# Tuning an antibody Fv against a DUF2809 protein

An arginine in one of the target's loops sat among aromatic and charged side chains of the starting antibody's heavy chain. The target was a DUF2809 domain-containing protein from Cyanophyceae, possibly a single domain of it. All structures and outcomes here came from computational prediction, and real binding may differ.

Target: MQLNIKVYRYWLYGSLIVIVPLGMATKFYRGWGEWWINDYAGGILYEILWMILVALAWPKLRLWKVAIAVFLFTSFLEILQLWHPPLLQALRSTLLGKLILGTTFVGWDFPHYAIGCGLGWLALYRLQKALTHS

Starting Fv: VH: QVQLQESGPGLVKPSETLSLTCSVSGASITYSDLIWIRQPAGKGLEWIGRFSEYAPPTYNPSLRSRVTMSVDTSKNQFSLKLTSVTAADTAVYYCARSVIPGFRAGKEYYWGQGTLVTVSS VL: DIQMTQSPATLSASVGDRVSITCRASQSVFFGLAWYQQKPGKAPKLLIYKAYILASGVPSRFSGSGSGSEFTLTISSLQPDDFAIYYCQQDVITPWTFGQGTKVEIK

Structure prediction before any mutation:
């Protein structure tokens, strides 16, 4: 059975509508586990967000390639947070710059990025399998 | 740069209400955690409470019955009230602001200078 | 409430010494441990958060280690500016709690 790209993209758009508010909401959660949810859950969802975006742009790209590309790209952005030139600091002062570029290097983000890519891979794999069924 | 400044009376009589205000400059207090901490002379630090506009305020259980926090976003200020004070409430009171600046960023903390409040008749 | 216990309570050291302060939590706080420095008459200054992440503007001679219930702040080469009181603090479970403090003083 073949993957229907139009239906796949519709589900991917639906996933964006869910993942973006959910990612923003992790910063406002207060309760049990907030220390992890505030600091790391957003990073996991950030990776899933990038995987969805890449899959929307290149829906035929194999999912393991998507996962590796996203992990490498976001790991580069994490390392880039160690560099503070004036132009980059100006971009970081904007909302979008803070969202994409970040402001603080955290070494423990790398394992969470790996988890996010793994969960994103699994979610997209299961979506593709479901859409090729019948 | 972000700066916090505590203000209020330095002397409060026993059984009265201790009232402090923290003024914040250089950043908005919206979408932040707003915190009060105190330190009795020669002793350790004690967390009093946290106010978040998107969750119920959380107070130290030992103080919860006597503590109220409030926020005035138009003045960029937040306040602490501690009722029925005793000499044990004599301490340096600090305000603080905590924010998570992005999806992948850790918390940033900004502390006030502290103000001494003495409870004495 | 999670009790935070620091040791030693007082540490006498000379400039250039390597010093370590231990903080023990009564239950696991994972990596949610911060270290503060406080000088007399001043507000506490954040040094380390998330057990090992150096706060902005803090000298690299400061480092943090540990996880779960036991943590260490290390100063690799003590400087004159480092004589102060150091506190650990957990931010995992409310009420957030502080250690009783460790005074680092000149020998």
């Amino acid at each position: 059975m073949q993957l229907n790209i139009k239906v796949y993209r519709y589900w991917l758009y639906g996933s964006l509508i869910v993942i973006v508010p959910l990612g923003m909401a992790t910063k406002f959660y207060r309760g049990w586990g907030e220390w992890w949810i505030n600091d790391y859950a957003g990073g996991i969802l950030y990776e899933i967000l990038w995987m969805i975006l890449v899959a929307l742009a290149w829906p035929k790209l194999r999912l393991w390639k998507v996962a590796i590309a996203v992990f490498l790209f976001t790991s580069f952005l994490e390392i880039l947070q160690l560099w503070h030139p004036p132009l980059l600091q100006a971009l970081r002062s904007t909302l979008l710059g803070k969202l994409i570029l970040g402001t603080t290097f955290v070494g423990w983000d790398f394992p969470h990025y790996a988890i996010g890519c793994g969960l994103g891979w699994l979610a997209l794999y299961r979506l593709q399998k479901a859409l090729t069924h019948s | 740069q972000v700066q916090l400044q505590e203000s209020g009376p330095g002397l409060v009589k026993p059984s009265e209400t201790l009232s402090l205000t923290c003024s914040v400059s250089g950043a908005s207090i919206t979408y932040s955690d707003l915190i009060w901490i105190r330190q009795p002379a020669g002793k350790g630090l004690e967390w009093i409470g946290r106010f978040s506009e998107y969750a119920p305020p959380t107070y130290n259980p030992s103080l919860r019955s006597r503590v109220t926090m409030s926020v005035d976003t138009s003045k960029n200020q937040f306040s602490l009230k501690l009722t029925s004070v005793t000499a044990a409430d004599t301490a340096v009171y600090y305000c603080a602001r905590s924010v998570i600046p992005g999806f992948r960023a850790g918390k940033e903390y900004y502390w006030g200078q502290g103000t001494l409040v003495t409870v004495s008749s | 409430d999670i009790q935070m216990t620091q040791s030693p309570a007082t540490l006498s050291a000379s400039v250039g010494d390597r010093v370590s302060i231990t903080c023990r939590a009564s239950q696991s706080v994972f990596f949610g441990l911060a270290w503060y420095q406080q000088k007399p008459g001043k507000a506490p200054k954040l040094l380390i958060y998330k057990a090992y992440i150096l706060a902005s503007g803090v000298p690299s001679r400061f480092s943090g280690s540990g996880s779960g219930s036991e943590f260490t702040l290390t100063i690799s080469s003590l400087q004159p500016d480092d004589f102060a009181i150091y506190y650990c603090q957990q931010d995992v479970i409310t009420p957030w709690t502080f250690g009783q403090g460790t005074k680092v003083e000149i020998k």

H: and L: mark the antibody's heavy and light chains, and unprefixed residues belong to the target. Numbering runs sequentially along each chain.

That arginine, R30, formed a salt bridge with H:D33 and a hydrogen bond with H:Y54. CDR-H3 reached K27 and Y46, while the light chain met W35, D39 and W108.

## 1. H:G102L + L:F31Q + L:Y52S + L:V92N

Predicted affinity increased. In CDR-L1, L:Q31 stayed against W108 and added a hydrogen bond to Y40, which phenylalanine's side chain cannot make. L:N92 kept the W35 contact, L:S52 gave up W108, and H:L102 lost glycine's backbone bond to K27. CDR-H3 gained backbone bonds to T103. No single swap could be credited, and together they became the working design.

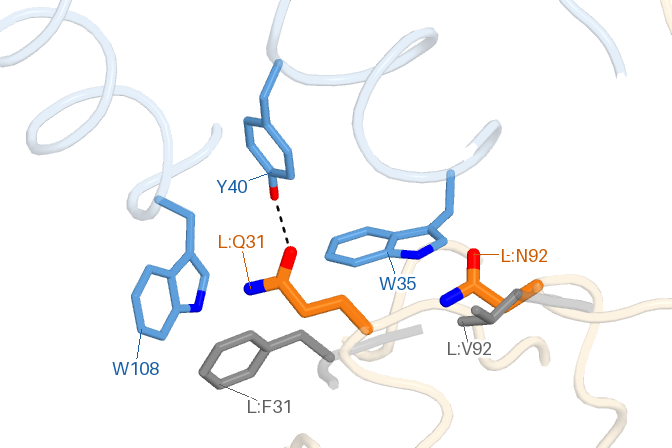
L:F31Q and L:V92N near W35, Y40 and W108, with old side chains gray, new ones orange and target residues blue. Throughout, dashed lines are the polar contacts of just the one model drawn; the text goes by what most predictions agree on, which may be fewer bonds.

## 2. H:F103P + L:D91E

This pair was predicted to bind better and was carried forward. In CDR-H3, proline rested against L99 as phenylalanine had, while the longer L:E91 just reached E34 and W35. L:F30 and L:I93 gained W32, and L:Q31 traded its Y40 bond for contact with W35. Better coverage of these tryptophans, or a stiffer loop, may have helped.

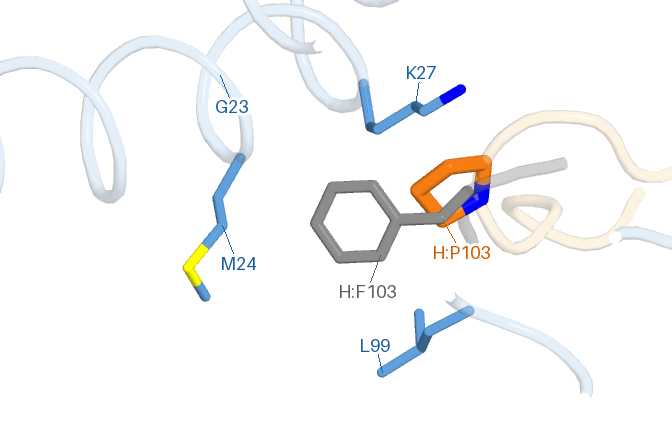
H:F103P beside G23, M24, K27 and L99.

## 3. H:Y54Q + H:R104M + L:V29I + L:I93W

Predicted affinity decreased sharply. Methionine kept H:R104's contact with Y46 but lost its hydrogen bonds to the target backbone. H:Q54 only grazed F28 and R30, which tyrosine had held closely. L:I29 made no lasting contact, and L:W93's added contact with W35 apparently could not offset the losses.

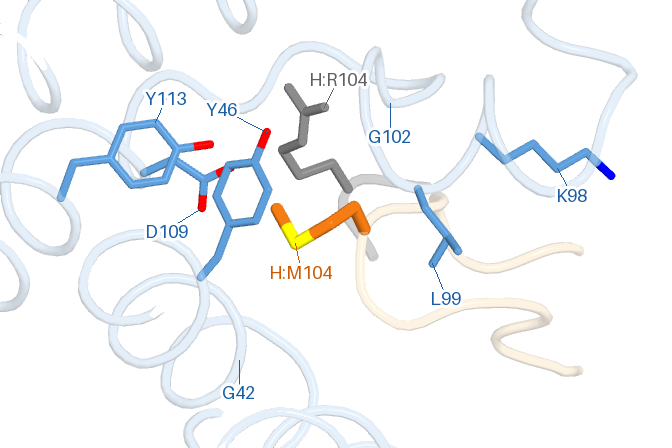
H:R104M among target residues including Y46, G102, D109 and Y113.

## 4. H:G106H

Predicted affinity was essentially unchanged, so glycine stayed. Histidine lay against D39, Y40 and V106 and hydrogen-bonded to D109, but backbone bonds from CDR-H3 to T103 and T104 disappeared. Gains and losses may have cancelled.

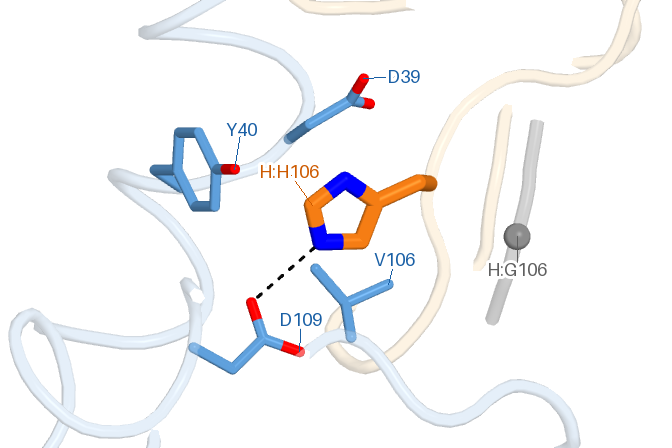
H:G106H near D39, Y40, V106 and D109, with the old binder overlaid on the new pose.

## 5. H:Y54F + H:A105I + L:V29S + L:K50R

The variant was predicted to bind worse. Lacking tyrosine's hydroxyl, H:F54 kept F28 but lost R30. L:R50 preserved the D39 salt bridge but left Y40, and L:S29 lost a faint touch on W35. H:I105 gained K98 as H:L102 lost it. The missing R30 hydrogen bond was one plausible cost among several.

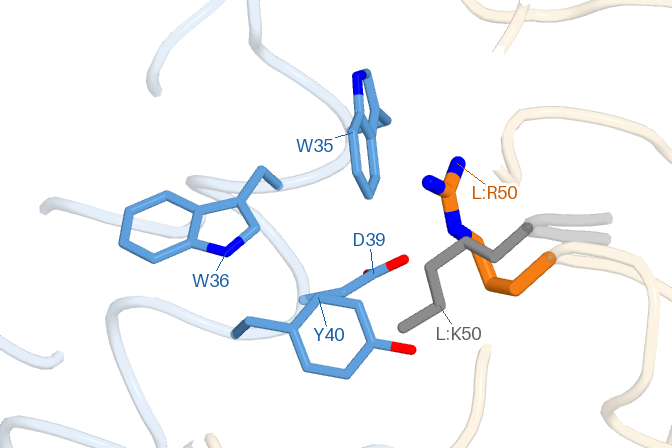
L:K50R beside W35, W36, D39 and Y40.

## 6. H:R104E

This swap alone decreased predicted affinity. Arginine had lain against Y46 and G102 and donated a hydrogen bond to the I100 backbone. Glutamate lost these contacts and brought negative charge close to E78 and D109. The pocket appeared to favor a positive hydrogen-bond donor, consistent with the methionine in variant 3.

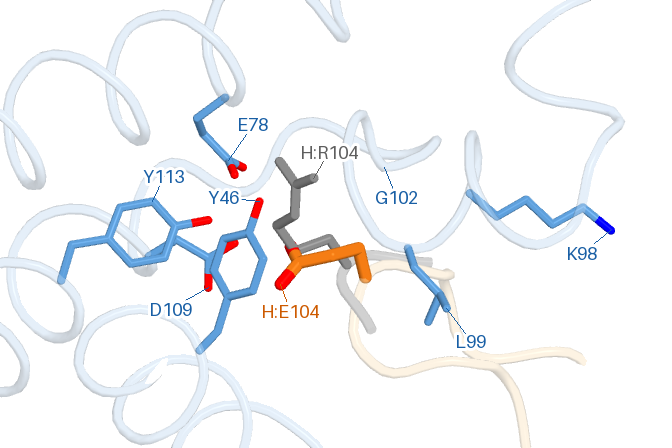
H:R104E among target residues including Y46, E78, D109 and Y113.

## 7. H:D33Y + H:I100Q + L:Q31F + L:W96N

The design was predicted to bind much worse. H:Y33 replaced the R30 salt bridge with hydrogen bonds to R30 and E34. H:Q100 bonded to K27 but lost isoleucine's contact with F28. L:F31 kept W108 without W35, and L:N96 no longer brushed E34. The new hydrogen bonds seemed a poor trade for a charge pair and nonpolar packing.

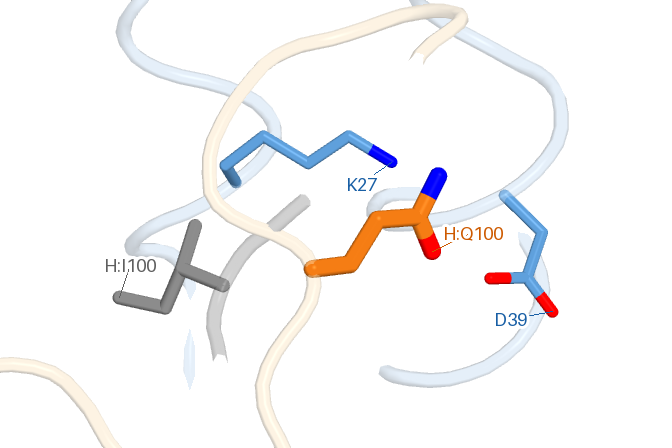
H:I100Q near K27 and D39, with the old binder overlaid on the new pose.

## 8. H:V99P

Predicted affinity increased, and the proline joined the working design. Neither residue held a lasting target contact, so contacts did not explain the gain. Proline restricts backbone rotation and may have steadied CDR-H3.

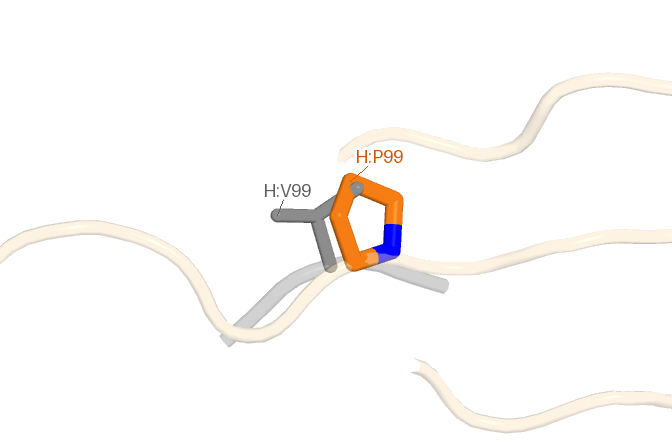
H:V99P, with no target residue close enough to draw.

## 9. H:R50N + L:K50A

A large decrease in predicted affinity followed. Salt bridges from H:R50 to E34 and from L:K50 to D39 both vanished, and the shorter replacements only skimmed the target. H:Y54 also lost R30. Although H:R50 had sat near the like-charged R30, removing both positive charges probably cost more than it relieved.

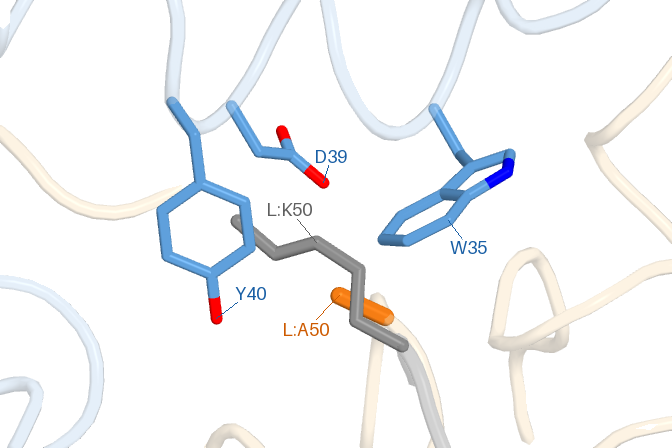
L:K50A beside W35, D39 and Y40.

## 10. H:A55V

The variant was predicted to bind about as well, and alanine was retained. Both residues touched R30 from CDR-H2, so the extra bulk seemed tolerated but found no new partner.

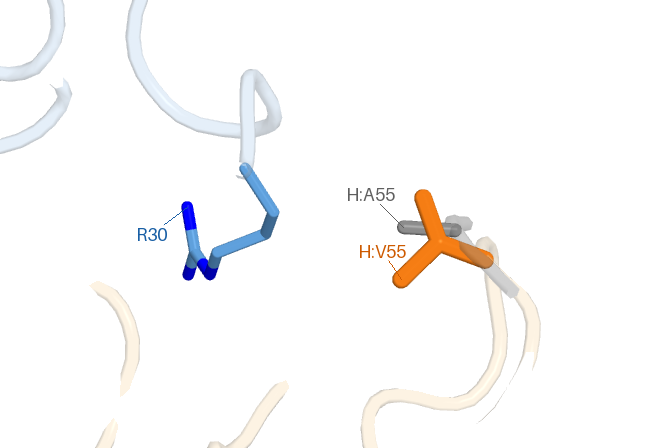
H:A55V beside R30.

## 11. L:Q31G

Predicted affinity held level. Glycine left only a faint touch where glutamine had rested against W35, suggesting that this side chain contributed little by this stage. The working design kept glutamine.

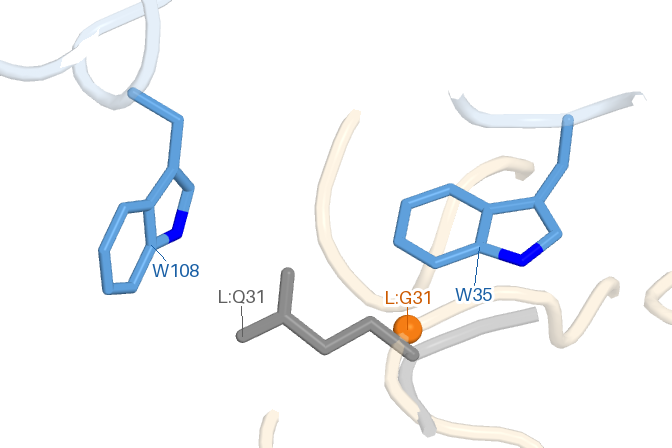
L:Q31G near W35 and W108.

## 12. L:W96H

The swap was predicted to bind better and was adopted. Both rings merely grazed E34, but L:N92 gained contact with W32. The smaller histidine may have let CDR-L3 settle closer. Asparagine, smaller still, had been tried only alongside other swaps, leaving the role of size uncertain.

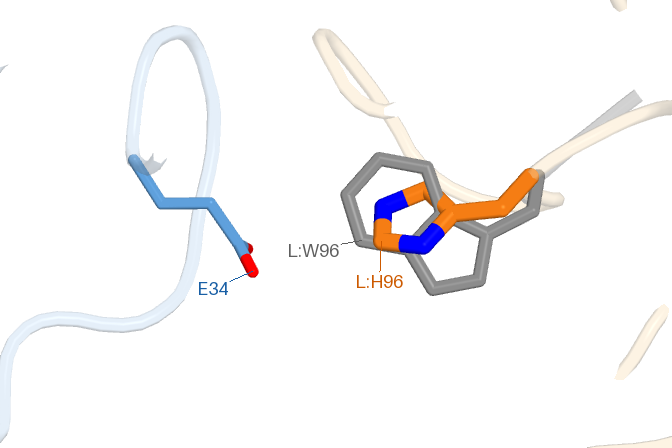
L:W96H beside E34.

## 13. H:G106D + L:G32Y

Predicted affinity decreased steeply. H:D106 still bonded to T104, as glycine had. L:Y32 pressed against W35 and hydrogen-bonded to D39, where glycine had only brushed W35. However, L:Q31 and L:K50 lost W35, and L:F30 lost W32, so the ring may have crowded out its neighbors.

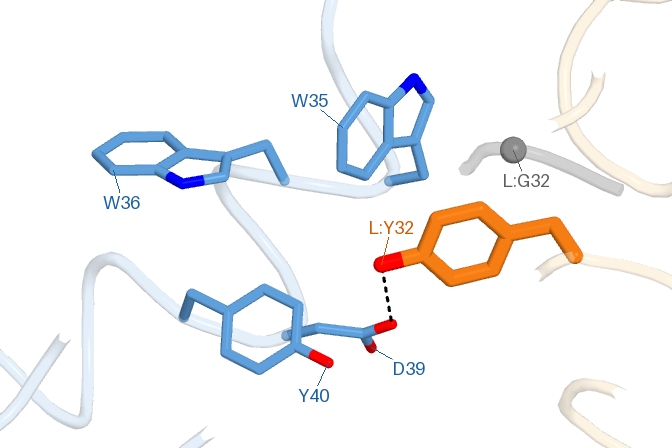
L:G32Y near W35, W36, D39 and Y40.

## 14. L:V29Y + L:G32I

This pair was predicted to bind worse. L:Y29 lost valine's slight contact with W35. L:I32 leaned on W35, while L:Q31 and L:K50 again lost it and L:F30 moved from W32 to Y40 and W108. The repeated pattern suggested crowding at L:32, though neither swap there was tested alone.

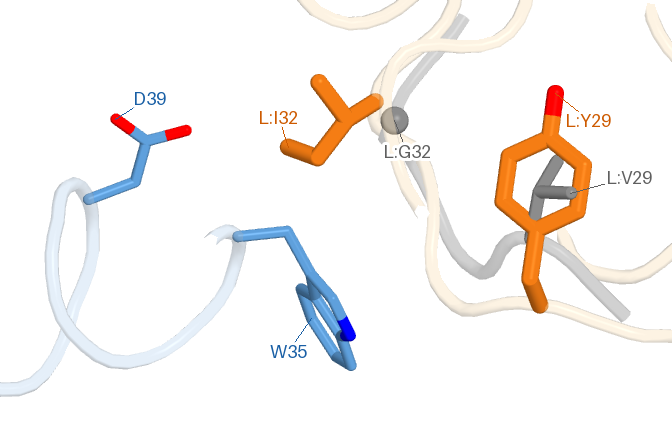
L:G32I and L:V29Y near W35 and D39, with the old binder overlaid on the new pose.

## The final design

Variant 12 was the best overall, predicted to bind far better than the start, with a confidently modelled interface. It carried H:V99P + H:G102L + H:F103P + L:F31Q + L:Y52S + L:D91E + L:V92N + L:W96H.

Final Fv: VH: QVQLQESGPGLVKPSETLSLTCSVSGASITYSDLIWIRQPAGKGLEWIGRFSEYAPPTYNPSLRSRVTMSVDTSKNQFSLKLTSVTAADTAVYYCARSPIPLPRAGKEYYWGQGTLVTVSS VL: DIQMTQSPATLSASVGDRVSITCRASQSVFQGLAWYQQKPGKAPKLLIYKASILASGVPSRFSGSGSGSEFTLTISSLQPDDFAIYYCQQENITPHTFGQGTKVEIK

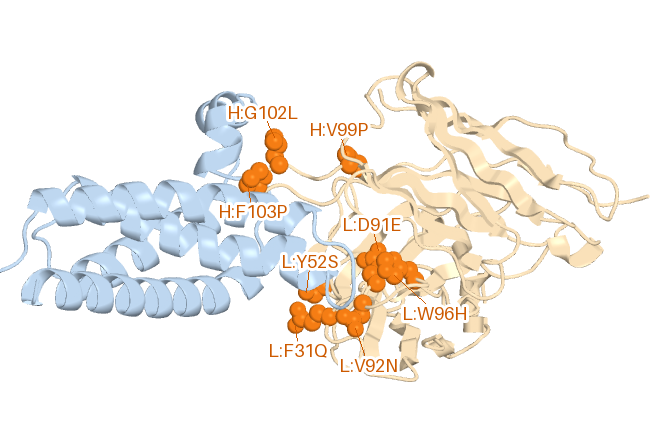
The final complex, with the target pale blue, the binder pale orange and side chains that differ from the start as orange spheres.

## What this target wants

The predictions favored arginine at H:104, which in the final model paired with E78 and hydrogen-bonded to Y113 and the I100 and L101 backbone. They also favored keeping H:D33 and H:Y54 at R30, H:R50 at E34 and L:K50 at D39, although these were only tested in combinations.

Nonpolar contacts came from H:Y31 and H:I100 at F28, H:L102 at L95, H:P103 at L99, and L:F30 and L:I93 at W32. L:N92 added hydrogen bonds to G33 and W35. Proline at H:99 and histidine at L:96 each improved predicted binding, apparently indirectly, while H:55 and L:31 tolerated the single swaps tried.

The models argued against an acid at H:104, removal of the salt bridges and, less certainly, bulk at L:32.